The target is an Rrf2 family transcriptional regulator from Chloroflexota.

Target sequence: MFEISRRADYAVRTMLALGELEEDQRMLAKDVARQMGVPQPFLHKIVADLVNANLVKTFSGPKGGLKIARDAQDINLLNILEAIEGPICINICLQRPKECLRDAICPAHGLWGRLQANIVQQLQQATLSSLVAEAIQLRIKPNRLTNDSQFFDEEEHGRIELQDVQPLSS

Starting nanobody, numbered sequentially along the chain: QVQLVESGGGLVQPGGRLRLSCAASGFTFEYNVLQWYRQSPGTERELVAAIAVSSKYIDYGDSVKGRFTISRDNAKTTVYLEMNSLKPEDTATYYCSATGYFPRYWGRGTQVTVSS

The predicted pose of the binder on its target:
Amino acid sequence: MFEISRRADYAVRTMLALGELEEDQRMLAKDVARQMGVPQPFLHKIVADLVNANLVKTFSGPKGGLKIARDAQDINLLNILEAIEGPICINICLQRPKECLRDAICPAHGLWGRLQANIVQQLQQATLSSLVAEAIQLRIKPNRLTNDSQFFDEEEHGRIELQDVQPLSS
Amino acid sequence: QVQLVESGGGLVQPGGRLRLSCAASGFTFEYNVLQWYRQSPGTERELVAAIAVSSKYIDYGDSVKGRFTISRDNAKTTVYLEMNSLKPEDTATYYCSATGYFPRYWGRGTQVTVSS
Repeated sequence: MFEISRRADYAVRTMLALGELEEDQRMLAKDVARQMGVPQPFLHKIVADLVNANLVKTFSGPKGGLKIARDAQDINLLNILEAIEGPICINICLQRPKECLRDAICPAHGLWGRLQANIVQQLQQATLSSLVAEAIQLRIKPNRLTNDSQFFDEEEHGRIELQDVQPLSS
Repeated sequence: QVQLVESGGGLVQPGGRLRLSCAASGFTFEYNVLQWYRQSPGTERELVAAIAVSSKYIDYGDSVKGRFTISRDNAKTTVYLEMNSLKPEDTATYYCSATGYFPRYWGRGTQVTVSS
């Protein structure tokens, strides 16, 4: 029922990759796509939305690429999600107040408002800087999904097999 | 065509020092977290040190904190491990590793032996 769109998920991945960069680094869109498993056709549209929201800057030329437009401490998950999806609204009665004549007497209306406020607060507290730090720690010490099995490329060590399969949602 | 090639291992006396290097090719080095692991026979591999894409994020195993220093040179696509005040328990094969969001890459290892 409540799910993050595929585009929003890809936007979060894009921002994570760019948020890891040093101040003088850029990342090409093709490198973001490869590193984060974001399909190339989706990435063009996602970057455009992130640029319009002042979350990403683009640079042309041989030293060009993508970077975050603001300090990672000043970007949060709400900013990223709203850049792709628009303002968060879990029920129509919150999006269009006074459209439902039952708002004053509906016990569920107040519940939807409190739930939305909690969701917004959680998303605002998730800064890009904290998400980047956590993502790095998970790559250093993953949660038990990675067995540190040997990887082999086809030319040097045999076929490369991915160890991390996206865990089932819980 | 991914390659991680460790060098600089060898035999050293207790209290000595070594500098390990890991030369990388075949991937976008600058976008990967780089690590050193070690393994003695009959034990599991353990993390020695890690350095992220940004050099702000560095981590060390408890037994090597204060003695070992990890660094990276993106222009030379090389990660280093400076090992000081070496102890016999540091004897192991040392492996270089690189991690993006998908595959982890491993080198073949270099032997470090700390012995009187």

Every structure and outcome here is a computed prediction, with no experimental measurement behind it.

## Mutant 1: across the three loops

In the starting binder, our first baseline, Q35 (CDR1) and G100 (CDR3) graze the target's R139, A52 (CDR2) rests on its I136, and Y105 (CDR3) has no lasting contact. How do Q35→L, A52→V, G100→A and Y105→D together change affinity?

Result: They probably lower it sharply, and the baseline stays. No reliable bound arrangement emerges. Extra bulk at 52 or 100 may crowd the interface, but the swaps cannot be judged separately.

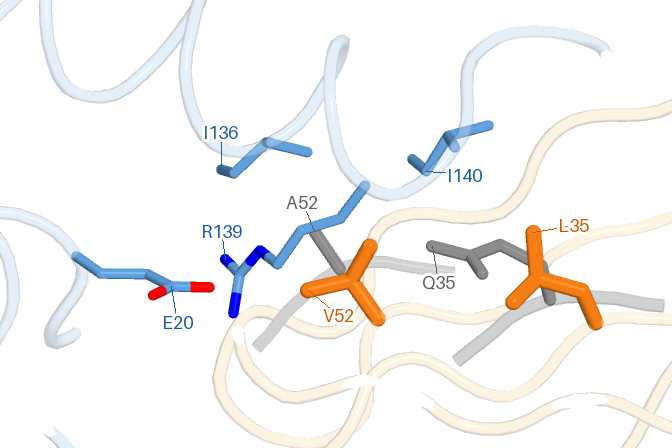
Binder swaps A52→V and Q35→L with target E20, I136, R139 and I140; old side chains are gray, new ones orange and target residues blue. Throughout, dashed lines are the polar contacts of just the one model drawn; the description keeps to bonds found in a majority of the models.

## Mutant 2: CDR1 and CDR2

Binder T28 brushes target Q35. Binder Y31 lies against target L21, M27, D31 and Q35, hydrogen-bonding to Q35 and the R26 backbone, while S54 and S55 hydrogen-bond to target E22. Is combining T28→D, Y31→F, S54→A and S55→R deleterious to binding?

Result: No, it is predicted to be advantageous, and this becomes the baseline. As the binder resettles, D28 forms a salt bridge with target R34 and a hydrogen bond with Q35, despite the like-charged D31 nearby. F31 keeps the packing without the hydrogen bonds, A54 bonds backbone to backbone with target E20, and R55 forms a salt bridge with E22. Charge pairing plausibly helps, though no swap earns the credit alone.

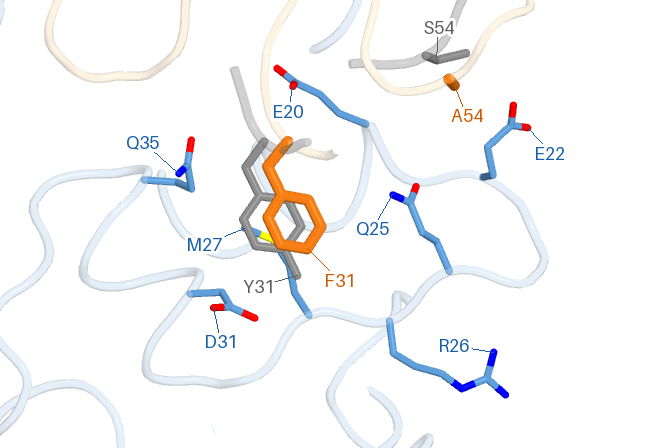
Y31→F and S54→A with target E20, E22, R26, M27, D31 and Q35.

## Mutant 3: position 52

Binder A52 sets its methyl group against I136, on a target helix. Is the A52→G mutant expected to keep, gain or lose binding?

Result: It is likely to gain binding, and becomes the baseline. G52 makes no lasting contact. The binder repositions, its E30 backbone bonding to target Q25 while its T99 leaves R139. Removing the methyl may let CDR2 settle more comfortably.

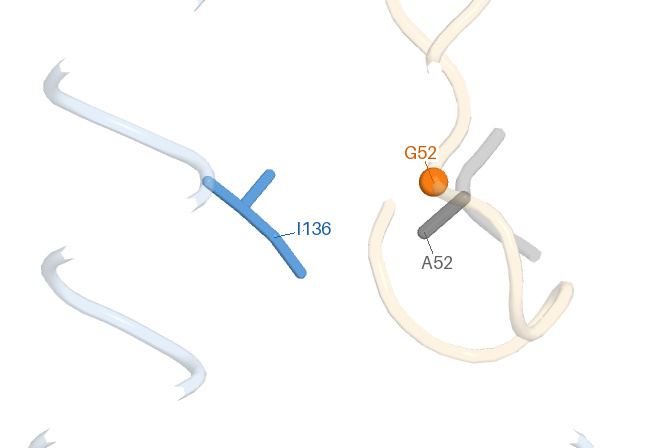
A52→G beside target I136.

## Mutant 4: position 32

N32, in the binder's CDR1, only skims target Q35. Does N32→Q improve complementarity at the interface?

Result: No, predicted binding is about unchanged, and the baseline stays. The longer amide hydrogen-bonds to target Q35, but binder Y101 stops packing against E20. The gain and loss may cancel.

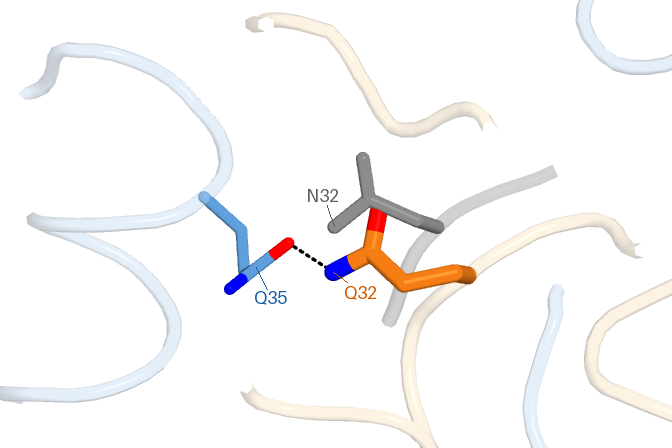
N32→Q beside target Q35.

## Mutant 5: the end of CDR3

Binder R104 hydrogen-bonds to the backbone of target R139, and Y105 grazes R159. How do R104→D and Y105→N change affinity?

Result: They probably lower it, so we keep the baseline. Neither new residue holds a contact. Aspartate is short and cannot donate arginine's hydrogen bond, a plausible cause, although position 105 changes too.

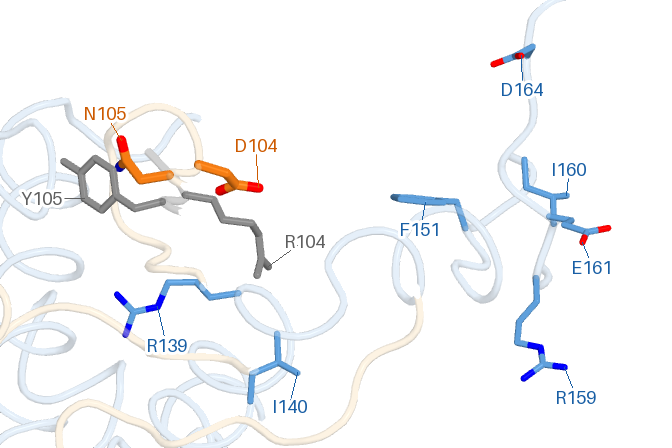
R104→D and Y105→N with target R139, I140 and R159.

## Mutant 6: positions 28 and 101

Binder D28 pairs with target R34 and bonds to Q35. Y101, in CDR3, hydrogen-bonds to target E20 and lies against E20, M36 and R139. Is D28→S with Y101→N deleterious?

Result: Yes, it is predicted to be deleterious, and both are dropped. S28 offers target R34 a hydrogen bond in place of the salt bridge. N101 touches Q35 and M36 but loses E20 and R139. Either loss could matter.

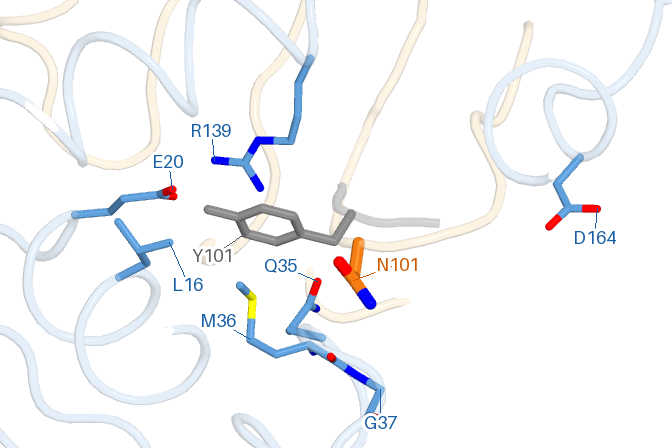
Y101→N with target E20, Q35, M36 and R139.

## Mutant 7: CDR2 and CDR3

Binder A50 sits against target I140, Y101 spans E20, M36 and R139, R104 bonds to the R139 backbone, and Y105 brushes R159. Should A50→R, Y101→H, R104→V and Y105→T together keep, gain or lose binding?

Result: The mutant is likely to lose binding badly, and is discarded. No dependable complex is modelled. A long, charged residue may suit the nonpolar I140 poorly, and the CDR3 swaps could add to the damage.

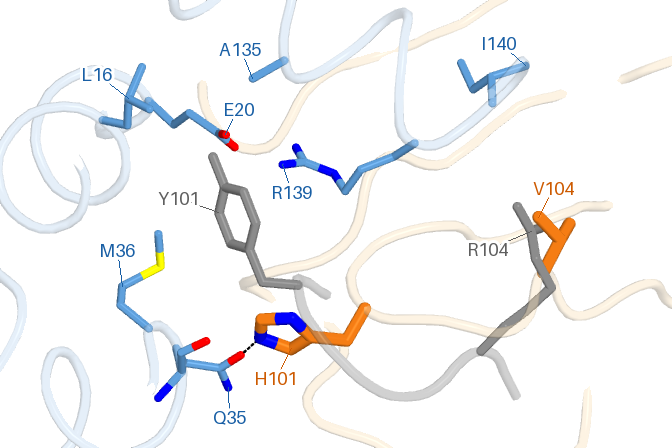
Y101→H and R104→V with target E20, M36, R139 and I140.

## Mutant 8: positions 101 and 104

Binder Y101 and R104 hydrogen-bond to target E20 and the R139 backbone, respectively. Do Y101→R and R104→M improve complementarity?

Result: No, modelled binding worsens, and the baseline holds. R101 lies against target Q35 and G37 instead of pairing with E20, and M104 hardly reaches R139. Binder F31, V33 and T99 pick up contacts with R139 while E30 loses Q25, an exchange that apparently fails to compensate.

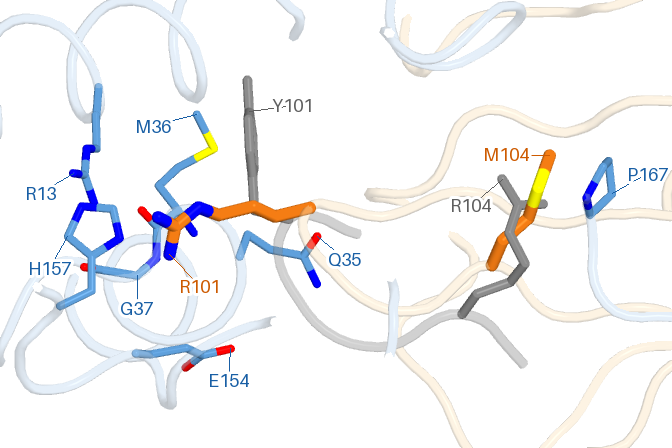
Y101→R and R104→M with target Q35, M36 and G37.

## Mutant 9: position 100

G100, in the binder's CDR3, lightly touches target Q35 and R139. How does G100→H change affinity?

Result: It probably lowers it, so glycine stays. H100 packs against target Q35, but binder Y101 loses its hold on E20, and E30 its bond to Q25. A side chain here seems to displace a more valuable neighbour.

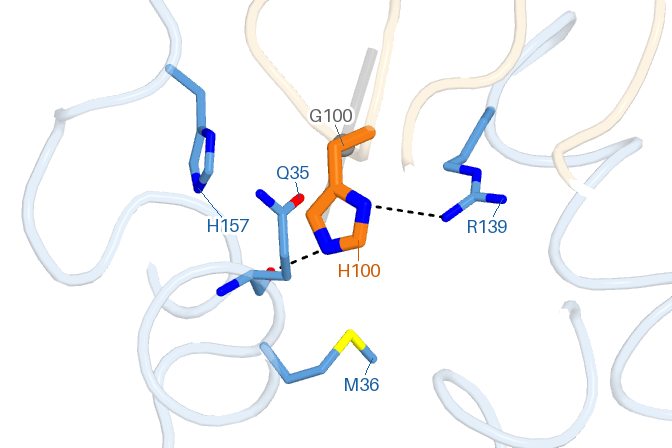
G100→H with target Q35, M36 and R139.

## Mutant 10: positions 57, 100, 102 and 104

Binder Y57 (CDR2) covers target V132 and I136. In CDR3, G100 skims target Q35 and R139, F102 rests on M36 and G37, and R104 bonds to the R139 backbone. Is combining Y57→I, G100→L, F102→L and R104→K deleterious?

Result: Yes, severely so in the prediction, and the baseline stays. No credible docking is found. Bulk at 100 is again a suspect, alongside the lost aromatic rings and arginine.

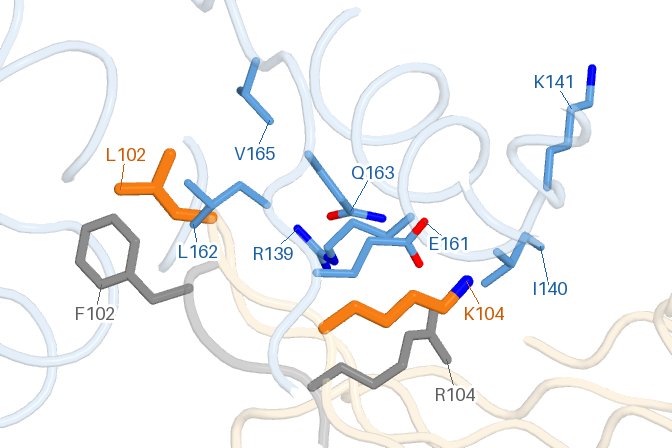
R104→K and F102→L with target R139, I140, K141 and L162.

## Mutant 11: position 31

Binder F31 nestles among target loop residues L21 and M27 and helix residues D31 and Q35. Is F31→I expected to keep, gain or lose binding?

Result: It is likely to lose heavily, so F31 stays. The binder finds no convincing placement. Isoleucine is also hydrophobic, which suggests that this site needs the reach and flat shape of a ring.

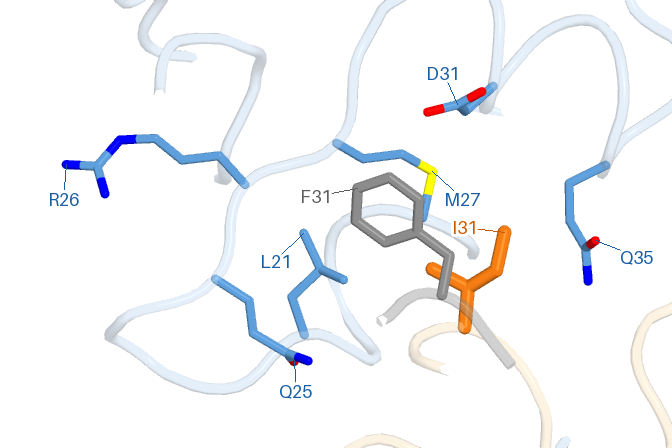
F31→I with target L21, M27, D31 and Q35.

## Mutant 12: positions 31 and 54

Binder F31 fills that same site, while A54 touches target E22 and bonds to the E20 backbone. Do F31→L and A54→L improve complementarity?

Result: No, predicted binding worsens greatly, and neither is kept. Again there is no trustworthy complex. This fits a need for a ring at 31, though L54 might also crowd target E22.

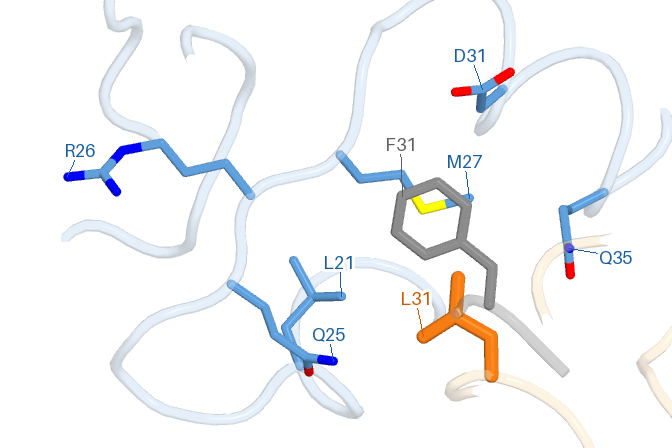
F31→L with target L21, M27, D31 and Q35.

## Mutant 13: position 103

P103, in the binder's CDR3, makes only glancing contact with target I160. How does P103→D change affinity?

Result: It probably raises it, giving a new baseline. D103 touches I160 just as lightly, but the binder readjusts and its T99 returns to target R139. The local contacts do not explain the gain; removing proline's constraint may let the loop relax.

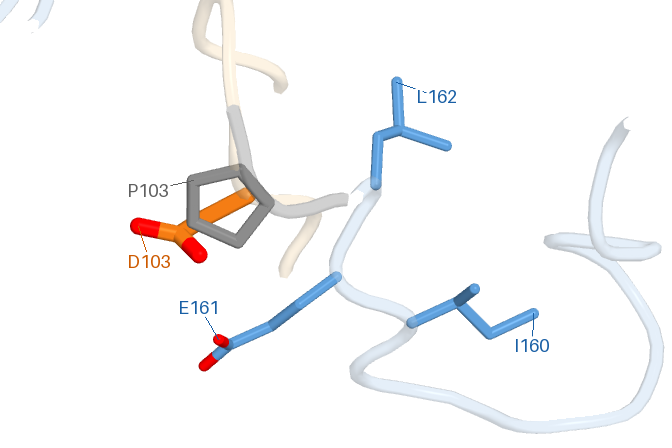
P103→D with target I160, E161 and L162.

## Mutant 14: position 101

Binder Y101 lies against target E20, M36 and R139, with a hydrogen bond to E20. Is Y101→I deleterious?

Result: Yes, it is predicted to weaken binding, and tyrosine stays. I101 still packs against M36 and R139 but loses E20. This lone swap suggests that reaching E20 matters, as the N101 and R101 mutants also hint.

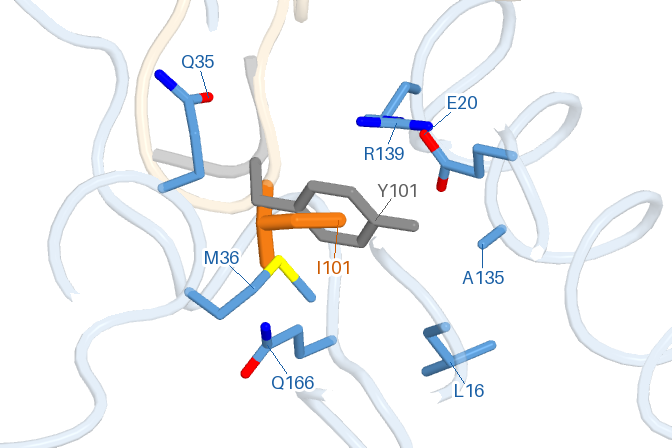
Y101→I with target E20, M36 and R139.

## Mutant 15: position 103 again

Binder D103 sits just within reach of target I160. Should D103→Y keep, gain or lose binding?

Result: It is likely to keep it, and D103 stays. Y103 adds a hydrogen bond to target Q35 without a clear benefit. That such different residues fare alike suggests the earlier gain owes more to losing proline than to adding charge.

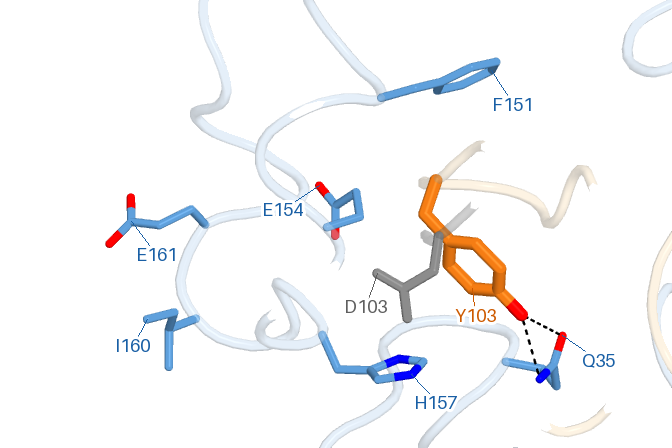
D103→Y with target Q35 and I160.

## Mutant 16: positions 31 and 53

Binder F31 contacts target L21, M27, D31 and Q35, and V53 (CDR2) leans on E20 and L21. Do F31→Y and V53→P improve complementarity?

Result: No, computed binding is about the same, and the baseline stands. Y31 preserves the packing and hydrogen-bonds to target D31, and binder Y101 gains a bond to R139. P53 only brushes the target, perhaps offsetting those gains. Either aromatic residue appears acceptable at 31.

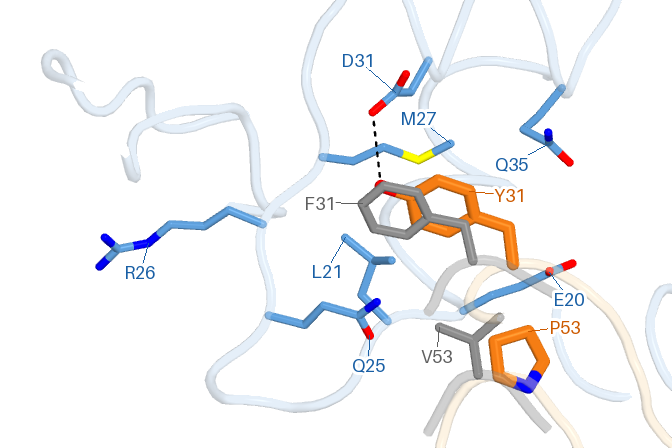
F31→Y and V53→P with target E20, L21, M27, D31 and Q35.

## Mutant 17: positions 28, 53, 55 and 102

Binder D28 engages target R34 and Q35, V53 rests on E20 and L21, R55 bonds through its backbone to E22, and F102 covers Q35, M36 and G37. How do D28→T, V53→P, R55→P and F102→L change affinity?

Result: They probably lower it, and none is kept. T28 loses the salt bridge, L102 loses target G37, and P53 moves to I136. P55 has no backbone NH to donate, and neighbouring A54 lets go of E20 and E22. Binder F31 trades target D31 for a backbone bond to R139. The loosened CDR2 is one plausible cause among several.

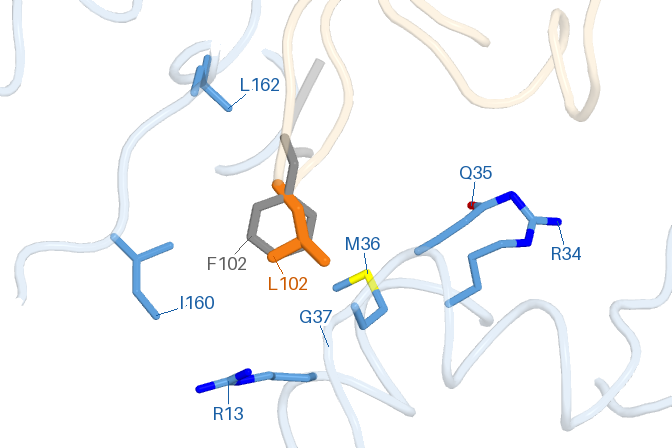
F102→L with target Q35, M36 and G37.

## Mutant 18: positions 30 and 32

In the binder's CDR1, E30 grazes target Q25 and N32 grazes Q35. Is E30→W with N32→S deleterious?

Result: No, it is predicted to be advantageous, and becomes the baseline. W30 lies against target M27 and D31, while S32 just reaches R139. Binder T99 stops packing on R139, but F31 exchanges target D31 for A17 and M36 and gains a backbone bond to R139. The added ring and reseated F31 probably bury more nonpolar surface, though the swaps are not tested apart.

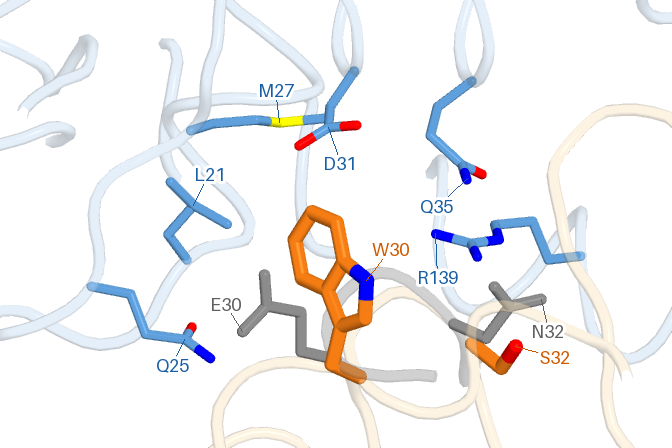
E30→W and N32→S with target M27, D31, Q35 and R139.

## What the target wants

The best design is mutant 18, carrying T28→D, E30→W, Y31→F, N32→S, A52→G, S54→A, S55→R and P103→D. Its interface is modelled with confidence, and it is predicted to bind far better than the start.

Final sequence: QVQLVESGGGLVQPGGRLRLSCAASGFDFWFSVLQWYRQSPGTERELVAAIGVARKYIDYGDSVKGRFTISRDNAKTTVYLEMNSLKPEDTATYYCSATGYFDRYWGRGTQVTVSS

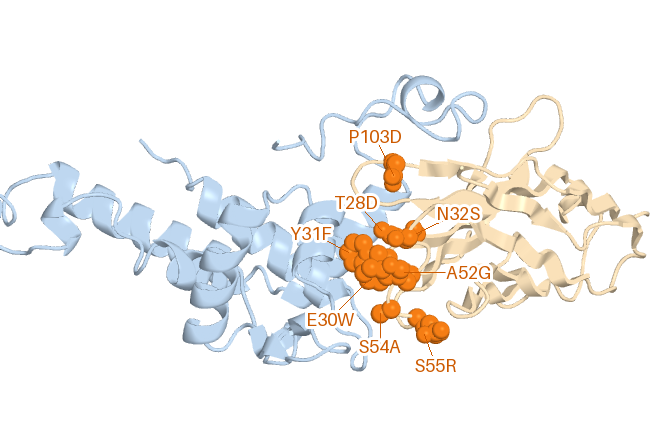
The final complex, with the target pale blue, the binder pale orange and side chains that differ from the start as orange spheres.

The predictions most clearly favor an aromatic residue at binder position 31, among target A17, L21, M27, Q35 and M36, and tyrosine at 101, bridging E20, M36 and R139. They also favor glycine at 52 and 100, and aspartate or tyrosine over proline at 103.

With support only from combined swaps, they favor W30 against target M27, an acidic residue at 28 facing R34, a basic one at 55 facing E22, and arginine at 104 for the R139 and I140 backbone. Binder V33, L47, A50 and Y57 supply nonpolar cover for the target helix running from V132 to I140, though none is tested alone.

The changes to avoid, by these predictions, are aliphatic replacements at 31, bulk at 100, and swaps that cost position 101 its hydrogen bond to target E20. An extra hydrogen bond elsewhere is not by itself enough to improve predicted binding.